The target was a PPPDE domain-containing protein from leotiomyceta, and the sequence may represent just one domain of it.

Target sequence: MASNSTSGPTVHYNVYIIYFNQATGPSHEGIALVPSQFPNQTAGRFYHVKGTVGMGMDYECRPGYNFGASRSYQKSSYQFQIPKSRLADFERIAQSRPPPHDPRALTERNPNPPVRDCAEWVVEVLNETKTALQGSSTNA

Starting minibinder sequence: MREFTARGYRLTLQSEGDGVSFYRAERDGEPYSMMVERLEDPDDEDRRFHVHLYSEDGREFLAYASASTAERAIRRVLREYERARR

All structures and binding outcomes described here were predicted computationally rather than measured.

## Ser66Gln

Bearing the Ser66Gln substitution, the binder was predicted to bind less strongly than the starting design, which remained the current lead. Position 66 lay on the binder's sixth strand, and neither serine nor the longer glutamine kept up any contact with the target, so the contacts did not explain the loss.

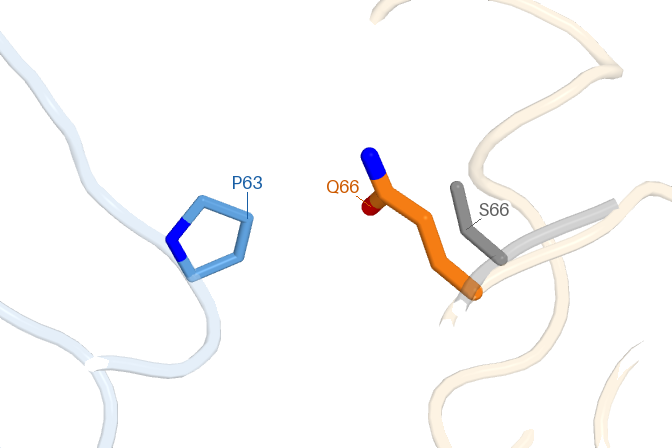
Ser66Gln near target Pro63, with the old side chain in gray, the new one in orange and target residues in blue. Each close-up shows one of several predicted models, with close polar atoms joined by dashes; the discussion ignores those that don't recur across predictions.

## Arg38Asn and Phe61Leu

Applied together, Arg38Asn and Phe61Leu were predicted to be roughly neutral for binding and were not kept. Binder residue 38, on the fourth strand, hydrogen-bonded to target Lys84 through its backbone, which asparagine did as well as arginine.

The binder's loop residue Phe61 had rested against target Ala43 and Asn66. Leucine lay against Ala43, Gly64 and Tyr65 and made a backbone hydrogen bond to Asn66, while binder Glu37 slipped off target Lys84. Another sizeable hydrophobic side chain seemed acceptable at 61, although the paired mutations could have masked each other.

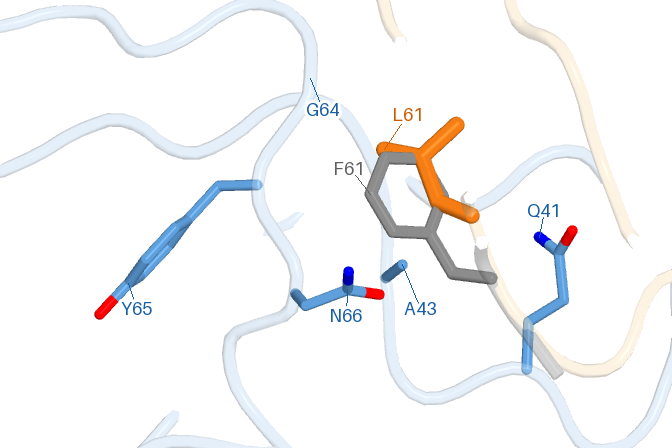
Phe61Leu with target Gln41, Ala43, Gly64, Tyr65 and Asn66.

## Glu37Pro

In terms of predicted binding, Glu37Pro was a large step backward from the current lead. On the binder's fourth strand, Glu37 had hydrogen-bonded to target Tyr13 and leaned on Lys84, but the mutant could not be placed reliably on the target. Proline removes the carboxylate and also lacks the backbone NH used in strand pairing, and either could have mattered.

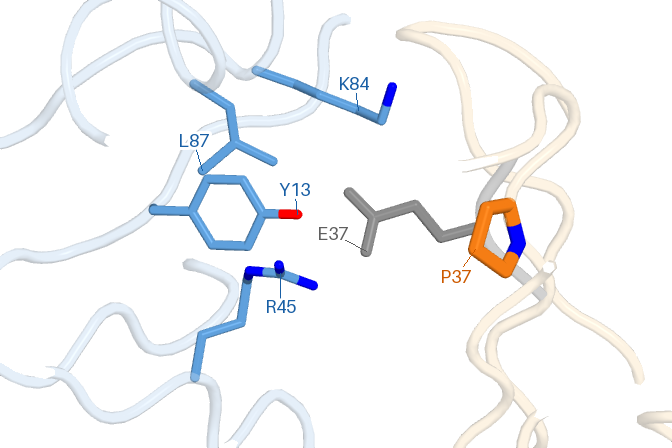
Glu37Pro laid onto the earlier design's pose, with target Tyr13, Arg45, Lys84 and Leu87.

## Glu60Gln

With Glu60Gln, the binder's predicted strength of binding was essentially unchanged, and the current lead stood. This loop residue only grazed target Gln41, whether as acid or amide, so its charge appeared to matter little. Neighbouring binder Phe61 gained a backbone hydrogen bond to Gln41 with no evident benefit.

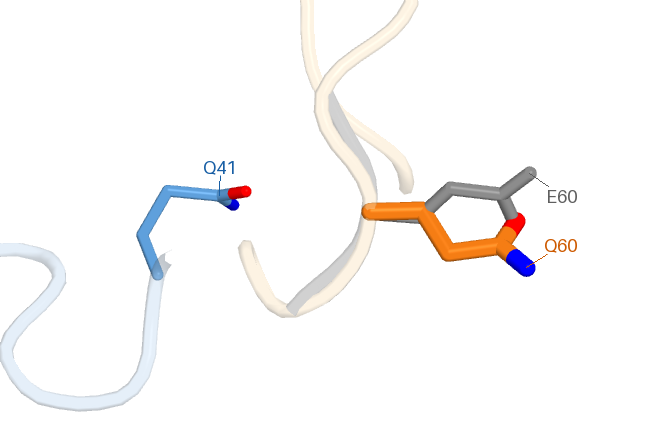
Glu60Gln beside target Gln41.

## Ala6Thr

Ala6Thr was predicted to be neutral for binding and was set aside. The position belonged to the binder's first strand, away from the interface. Threonine generally suits strands, but it had no more lasting contact with the target than alanine did.

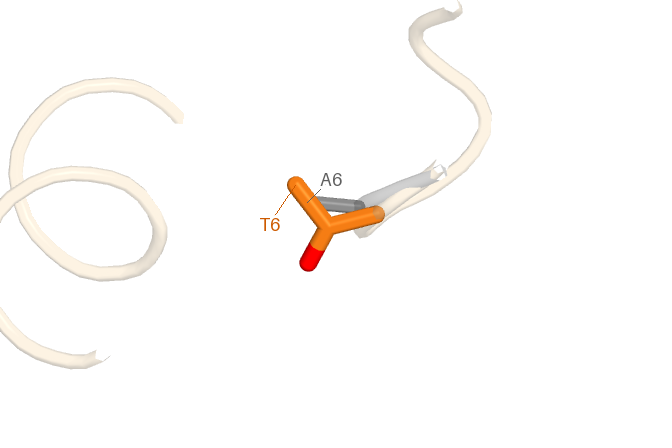
Ala6Thr, with no target residue close enough to be drawn.

## His52Trp

In computed binding, His52Trp was neither a gain nor a loss relative to the current lead, and histidine stayed. On the binder's fifth strand, His52 had hydrogen-bonded to the backbone of target Pro63, whereas the larger indole lay against target Arg45. Binder Met35 also came against target Phe38, and binder Glu37 formed a salt bridge with target Lys84. The new interactions may simply have balanced the lost hydrogen bond.

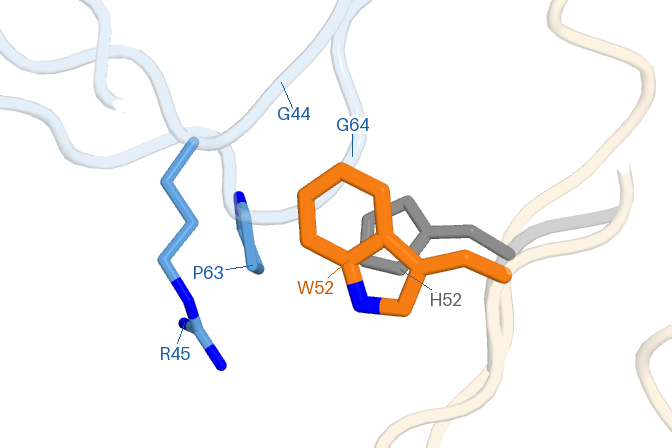
His52Trp with target Gly44, Arg45, Pro63 and Gly64.

## Gly17Lys

Bearing Gly17Lys, the binder was predicted to bind more strongly, and this mutant became the current lead. On the binder's second strand, Gly17 had only brushed Pro9 and Val11 in the target's N-terminal loop. Lysine lay along Gly8, Pro9 and Thr10 of that loop, and binder Glu16 gained a main-chain hydrogen bond with target Thr6.

No salt bridge appeared. The benefit more likely came from lysine's long aliphatic stem, which offered the loop a surface to settle against.

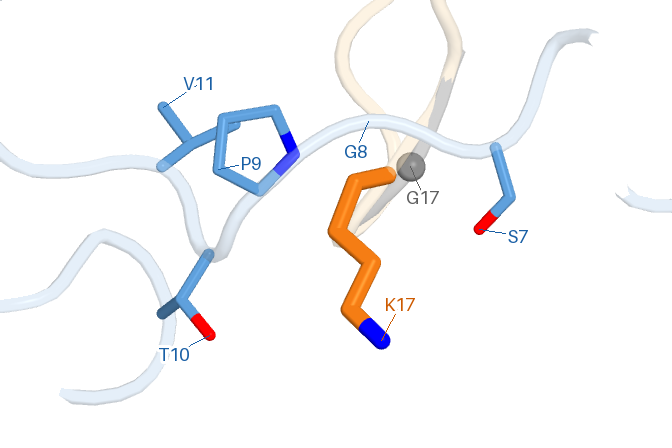
Gly17Lys alongside target residues Ser7 to Val11.

## Lys17Ser

Applied to the new lead, Lys17Ser was predicted to be detrimental to binding. Serine still touched target Gly8 and hydrogen-bonded to the backbone of Pro9, but it no longer reached Thr10, and binder Glu16 lost its main-chain bond to target Thr6. A short polar contact apparently could not replace lysine's broader coverage.

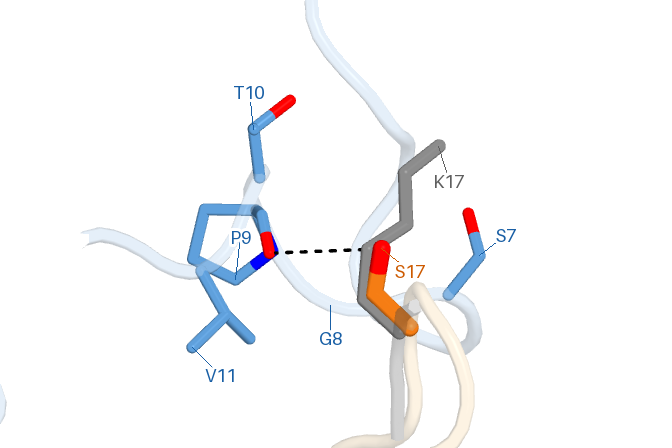
Lys17Ser alongside target residues Ser7 to Val11.

## Lys17Ala

Lys17Ala was a large step backward from the current lead in predicted binding. Of the target residues that lysine had covered, alanine retained only Pro9, and binder Glu16 lost its main-chain hydrogen bonds to target Thr6 and Gly8. With neither lysine's reach nor serine's hydroxyl, the binder seemed to lose much of its hold on the loop.

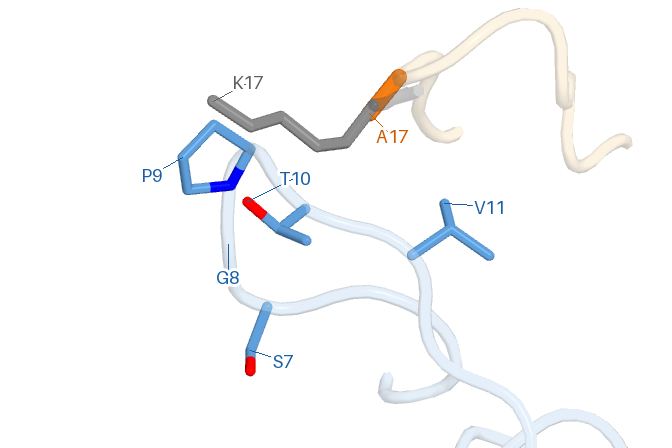
Lys17Ala alongside target residues Ser7 to Val11.

## Leu13Ile and Lys17Pro

Carrying Leu13Ile and Lys17Pro, both on its second strand, the binder was predicted to bind about as strongly as the current lead, which was retained. Leu13 had touched target Thr6, a contact isoleucine did not sustain, and Pro17 sat against target Pro9 and Val11.

Binder Glu16 again lost its main-chain bonds to target Thr6 and Gly8, and binder Asp18 lost its bond to the target's Val11 backbone. This time, however, Asp18 paired with the main chain of target Pro9, and binder Phe22 met Val11. The loop could apparently be held in another arrangement, though the effects of the two mutations could not be separated.

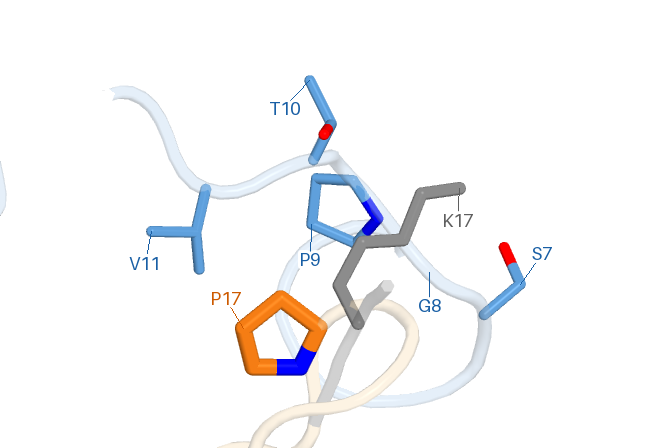
Lys17Pro alongside target residues Ser7 to Val11.

## Gly58Met

Gly58Met was predicted to be neutral for binding and was not carried forward. In a binder loop, Gly58 had made a backbone hydrogen bond to target Gln41. Methionine instead leaned on target Gln37, while binder Arg59 gained a backbone bond to target Asn40.

Farther away, binder Lys17 exchanged its contact with target Pro9 for a hydrogen bond to Thr10, and binder Asp18 lost its packing and hydrogen bond with target Val11. Gains and losses seemed to cancel.

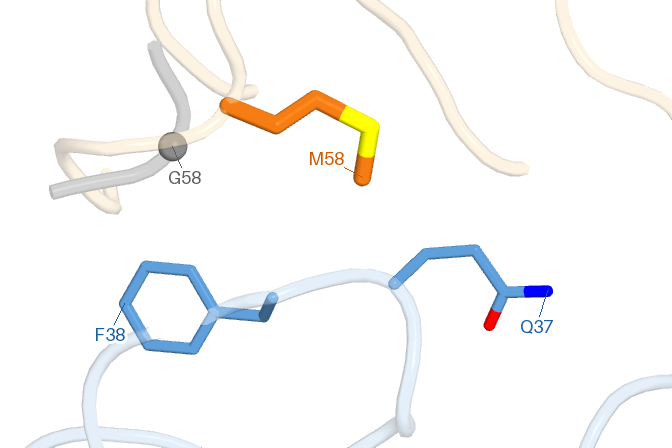
Gly58Met with target Gln37 and Phe38.

## Ser33Trp and Phe61Ser

In predicted binding, the combination of Ser33Trp and Phe61Ser fell far behind the current lead, and no dependable complex emerged. Ser33, on the binder's fourth strand, had made no persistent target contact, while Phe61 had covered target Ala43, Gly64 and Asn66. Serine at 61 would leave that patch largely bare, and tryptophan at 33 might have crowded the interface. Either mutation could have been responsible.

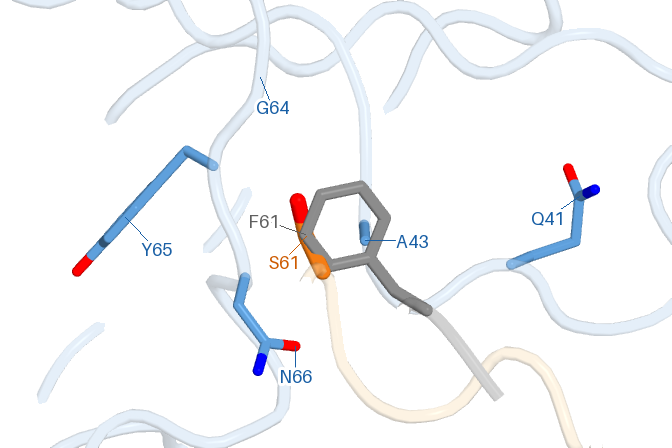
Phe61Ser with target Gln41, Ala43, Gly64, Tyr65 and Asn66.

## Asp18Asn

Bearing Asp18Asn, the binder was predicted to bind far less strongly, with no well-defined position on the target. From a binder loop, Asp18 had rested on target Val11 and hydrogen-bonded to its backbone, while its own backbone bonded to target Lys84.

Asparagine is almost the same size, which pointed to the carboxylate, a better hydrogen-bond acceptor and a complement to the nearby lysine's charge. The Val11 bond alone was an incomplete explanation, since earlier mutants had lost it with little predicted cost.

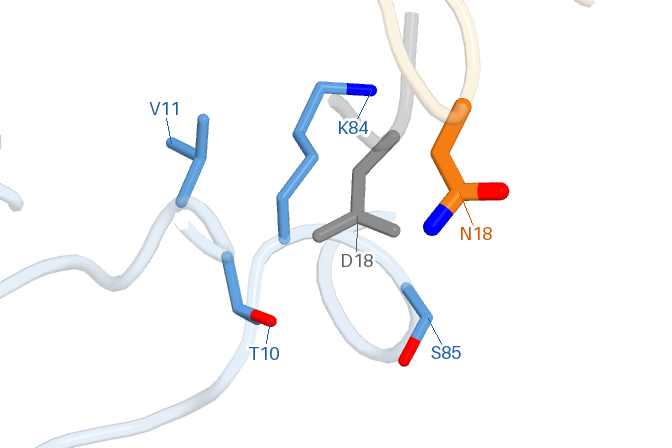
Asp18Asn with target Thr10, Val11, Lys84 and Ser85.

## Asp41Glu

Applied to this binder, Asp41Glu was predicted to be strongly beneficial, and the mutant became the current lead, keeping Lys17. The binder's loop residue Asp41 had formed no stable contact with the target, but glutamate, one methylene longer, reached Ala88 on a target helix. Because the charge was unchanged, reach was the likely advantage. It may also have brought the carboxylate closer to target Arg92 on the same helix.

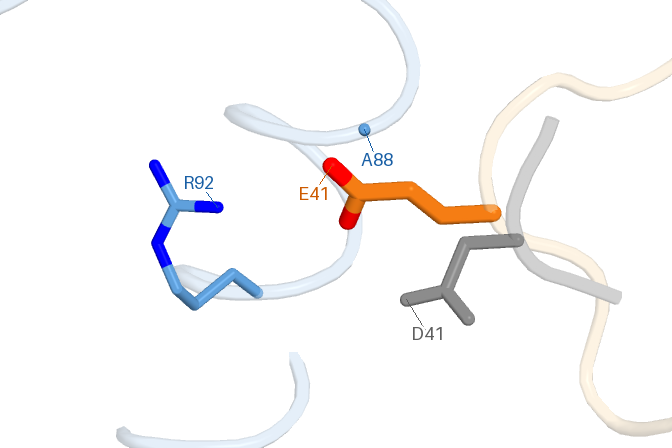
Asp41Glu with target Ala88 and Arg92.

## Phe61Val

In modelled binding, Phe61Val was a major step backward from the current lead. The binder's phenyl ring had spanned target Ala43, Gly64 and Asn66, and with valine no convincing bound arrangement was found. This single mutation showed that hydrophobicity alone was insufficient at 61. Given that leucine had been tolerated in a double mutant, the short, β-branched valine probably failed to reach across the patch.

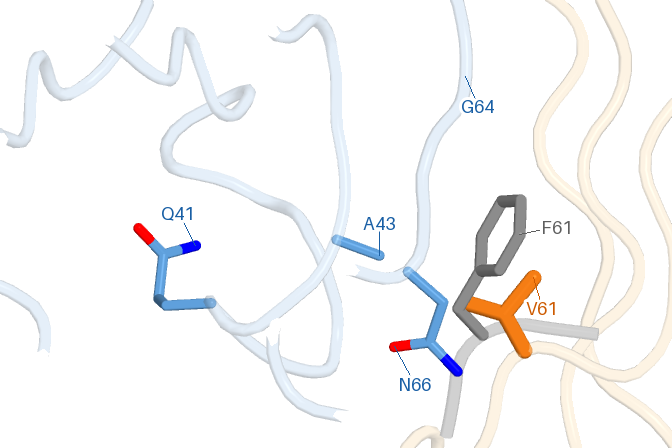
Phe61Val with target Gln41, Ala43, Gly64 and Asn66.

## Gln14Tyr and Glu37Ile

With Gln14Tyr and Glu37Ile, the binder was predicted to bind far less strongly, and its placement on the target became uncertain. Gln14, on the second strand, had only skimmed target Thr6. In the current lead, Glu37 hydrogen-bonded to target Tyr13, formed a salt bridge with Arg45 and lay against Lys84.

Isoleucine suits a strand but can make neither polar interaction. Together with the proline result, this made loss of the carboxylate the likelier cause, although Tyr14 could have contributed.

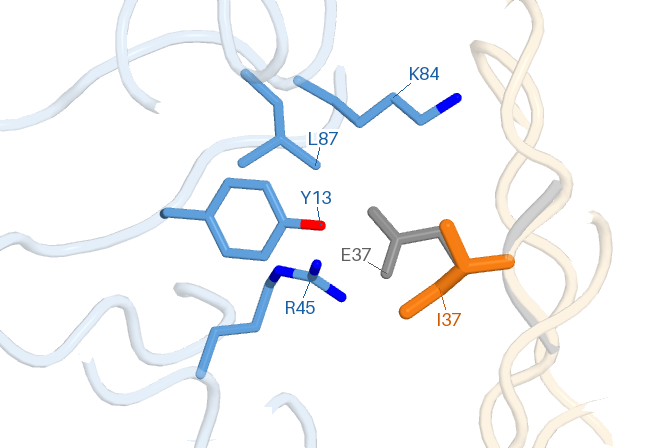
Glu37Ile laid onto the earlier design's pose, with target Tyr13, Arg45, Lys84 and Leu87.

## Ser33Gln and Tyr64Phe

Together, Ser33Gln and Tyr64Phe were predicted to be beneficial for binding, and both joined Lys17 and Glu41 in the current lead. Binder Ser33 had by now come to touch target Phe38, and glutamine did likewise. On the binder's sixth strand, Phe64 lay over target Pro63 and Gly64 just as tyrosine had. Binder Glu37 lost its contact with target Lys84.

These contacts did not account for the gain. Glutamine might have covered the Phe38 ring better, or removing the tyrosine hydroxyl might have made that ring easier to bury, but neither mutation was tested alone.

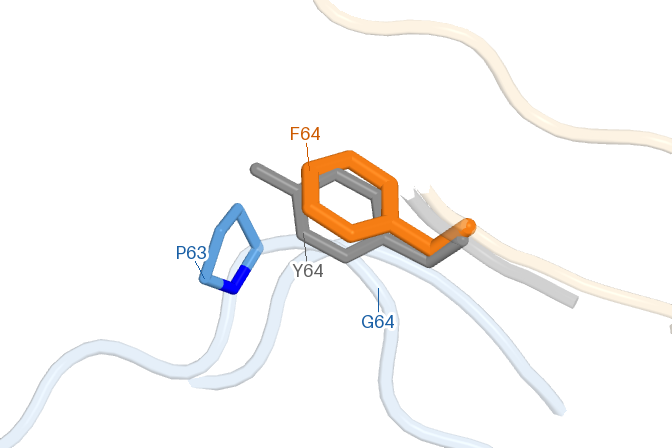
Tyr64Phe with target Pro63 and Gly64.

## Tyr54Arg

In terms of predicted binding, Tyr54Arg was a large step backward from the current lead. On the binder's fifth strand, Tyr54 had nestled against target Phe38 and Gln41. Arginine kept the Phe38 contact and hydrogen-bonded to the backbone of target Ala43, but left Gln41. Binder Gly58 also lost its backbone bond to Gln41, and binder Asp18 no longer packed against target Lys84.

Added contacts from binder Met35 to target Phe38 and from binder Glu37 to target Lys84 did not compensate. A flat aromatic ring probably fitted this site better than a flexible, charged chain.

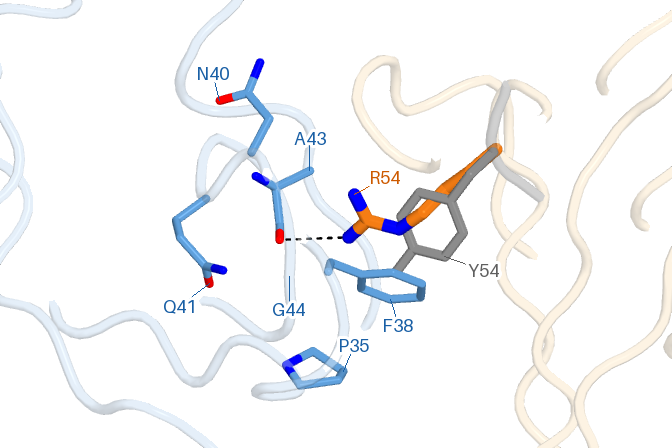
Tyr54Arg with target Pro35, Phe38, Asn40, Gln41, Ala43 and Gly44.

## Arg59Lys

Bearing Arg59Lys, the binder was predicted to bind with about the same strength, and the current lead stood. Both side chains were positively charged and made only glancing contact with target Gln41 from this binder loop, so the exchange altered little.

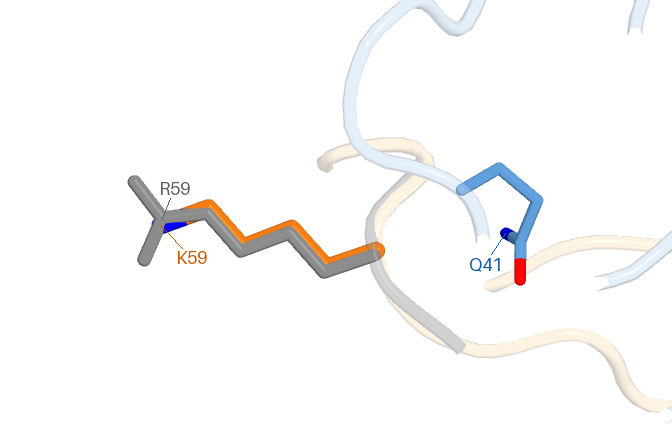
Arg59Lys beside target Gln41.

## The final design

The best design overall carried Gly17Lys, Ser33Gln, Asp41Glu and Tyr64Phe. It was predicted to bind far better than the starting minibinder, through a confidently modelled interface in which binder Glu41 both rested on target Ala88 and formed a salt bridge with Arg92.

Final sequence: MREFTARGYRLTLQSEKDGVSFYRAERDGEPYQMMVERLEEPDDEDRRFHVHLYSEDGREFLAFASASTAERAIRRVLREYERARR

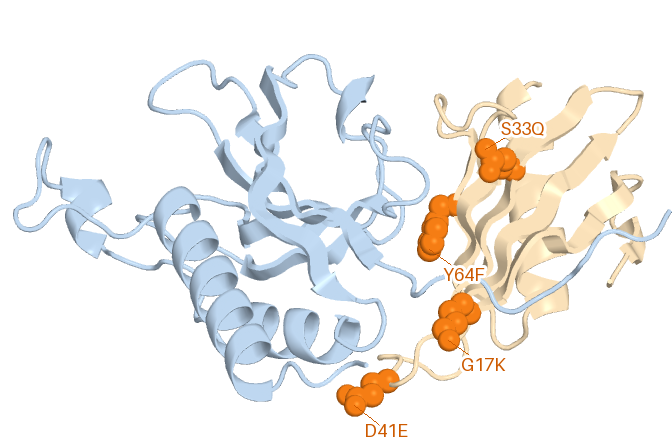
The final complex, with the target in pale blue, the binder in pale orange and side chains that differ from the start as orange spheres.

## What the target wants from a binder

The predictions favored well-placed acidic side chains: binder Asp18 by target Val11 and Lys84, binder Glu37 against target Tyr13 and Arg45, and binder Glu41 reaching target Ala88 and Arg92. Both charge and length appeared to count, as asparagine fared poorly at 18 and aspartate fell short at 41.

They also favored broad side chains over the target's loops. Binder Tyr54 suited target Phe38 and Gln41, and binder Phe61 suited target Ala43, Gly64 and Asn66, with leucine a possible substitute. Binder Lys17 held the target's Gly8 to Thr10 stretch, supported by main-chain pairing from binder Glu16; proline was tolerated at 17 in a double mutant. Binder Gln33 against target Phe38 and binder Phe64 over target Pro63 and Gly64 were favored as a pair. Binder Val20, Phe22, Met35, His50 and the backbone of residue 38 also lined the interface, though their importance was not isolated.

In the binder, the predictions argued against serine or alanine at 17, removing the acid at 18 or 37, arginine at 54, a small side chain at 61 and, for unexplained reasons, glutamine at 66. The substitutions tried at 6, 52, 58, 59 and 60 made little difference to predicted binding, even where they added new contacts.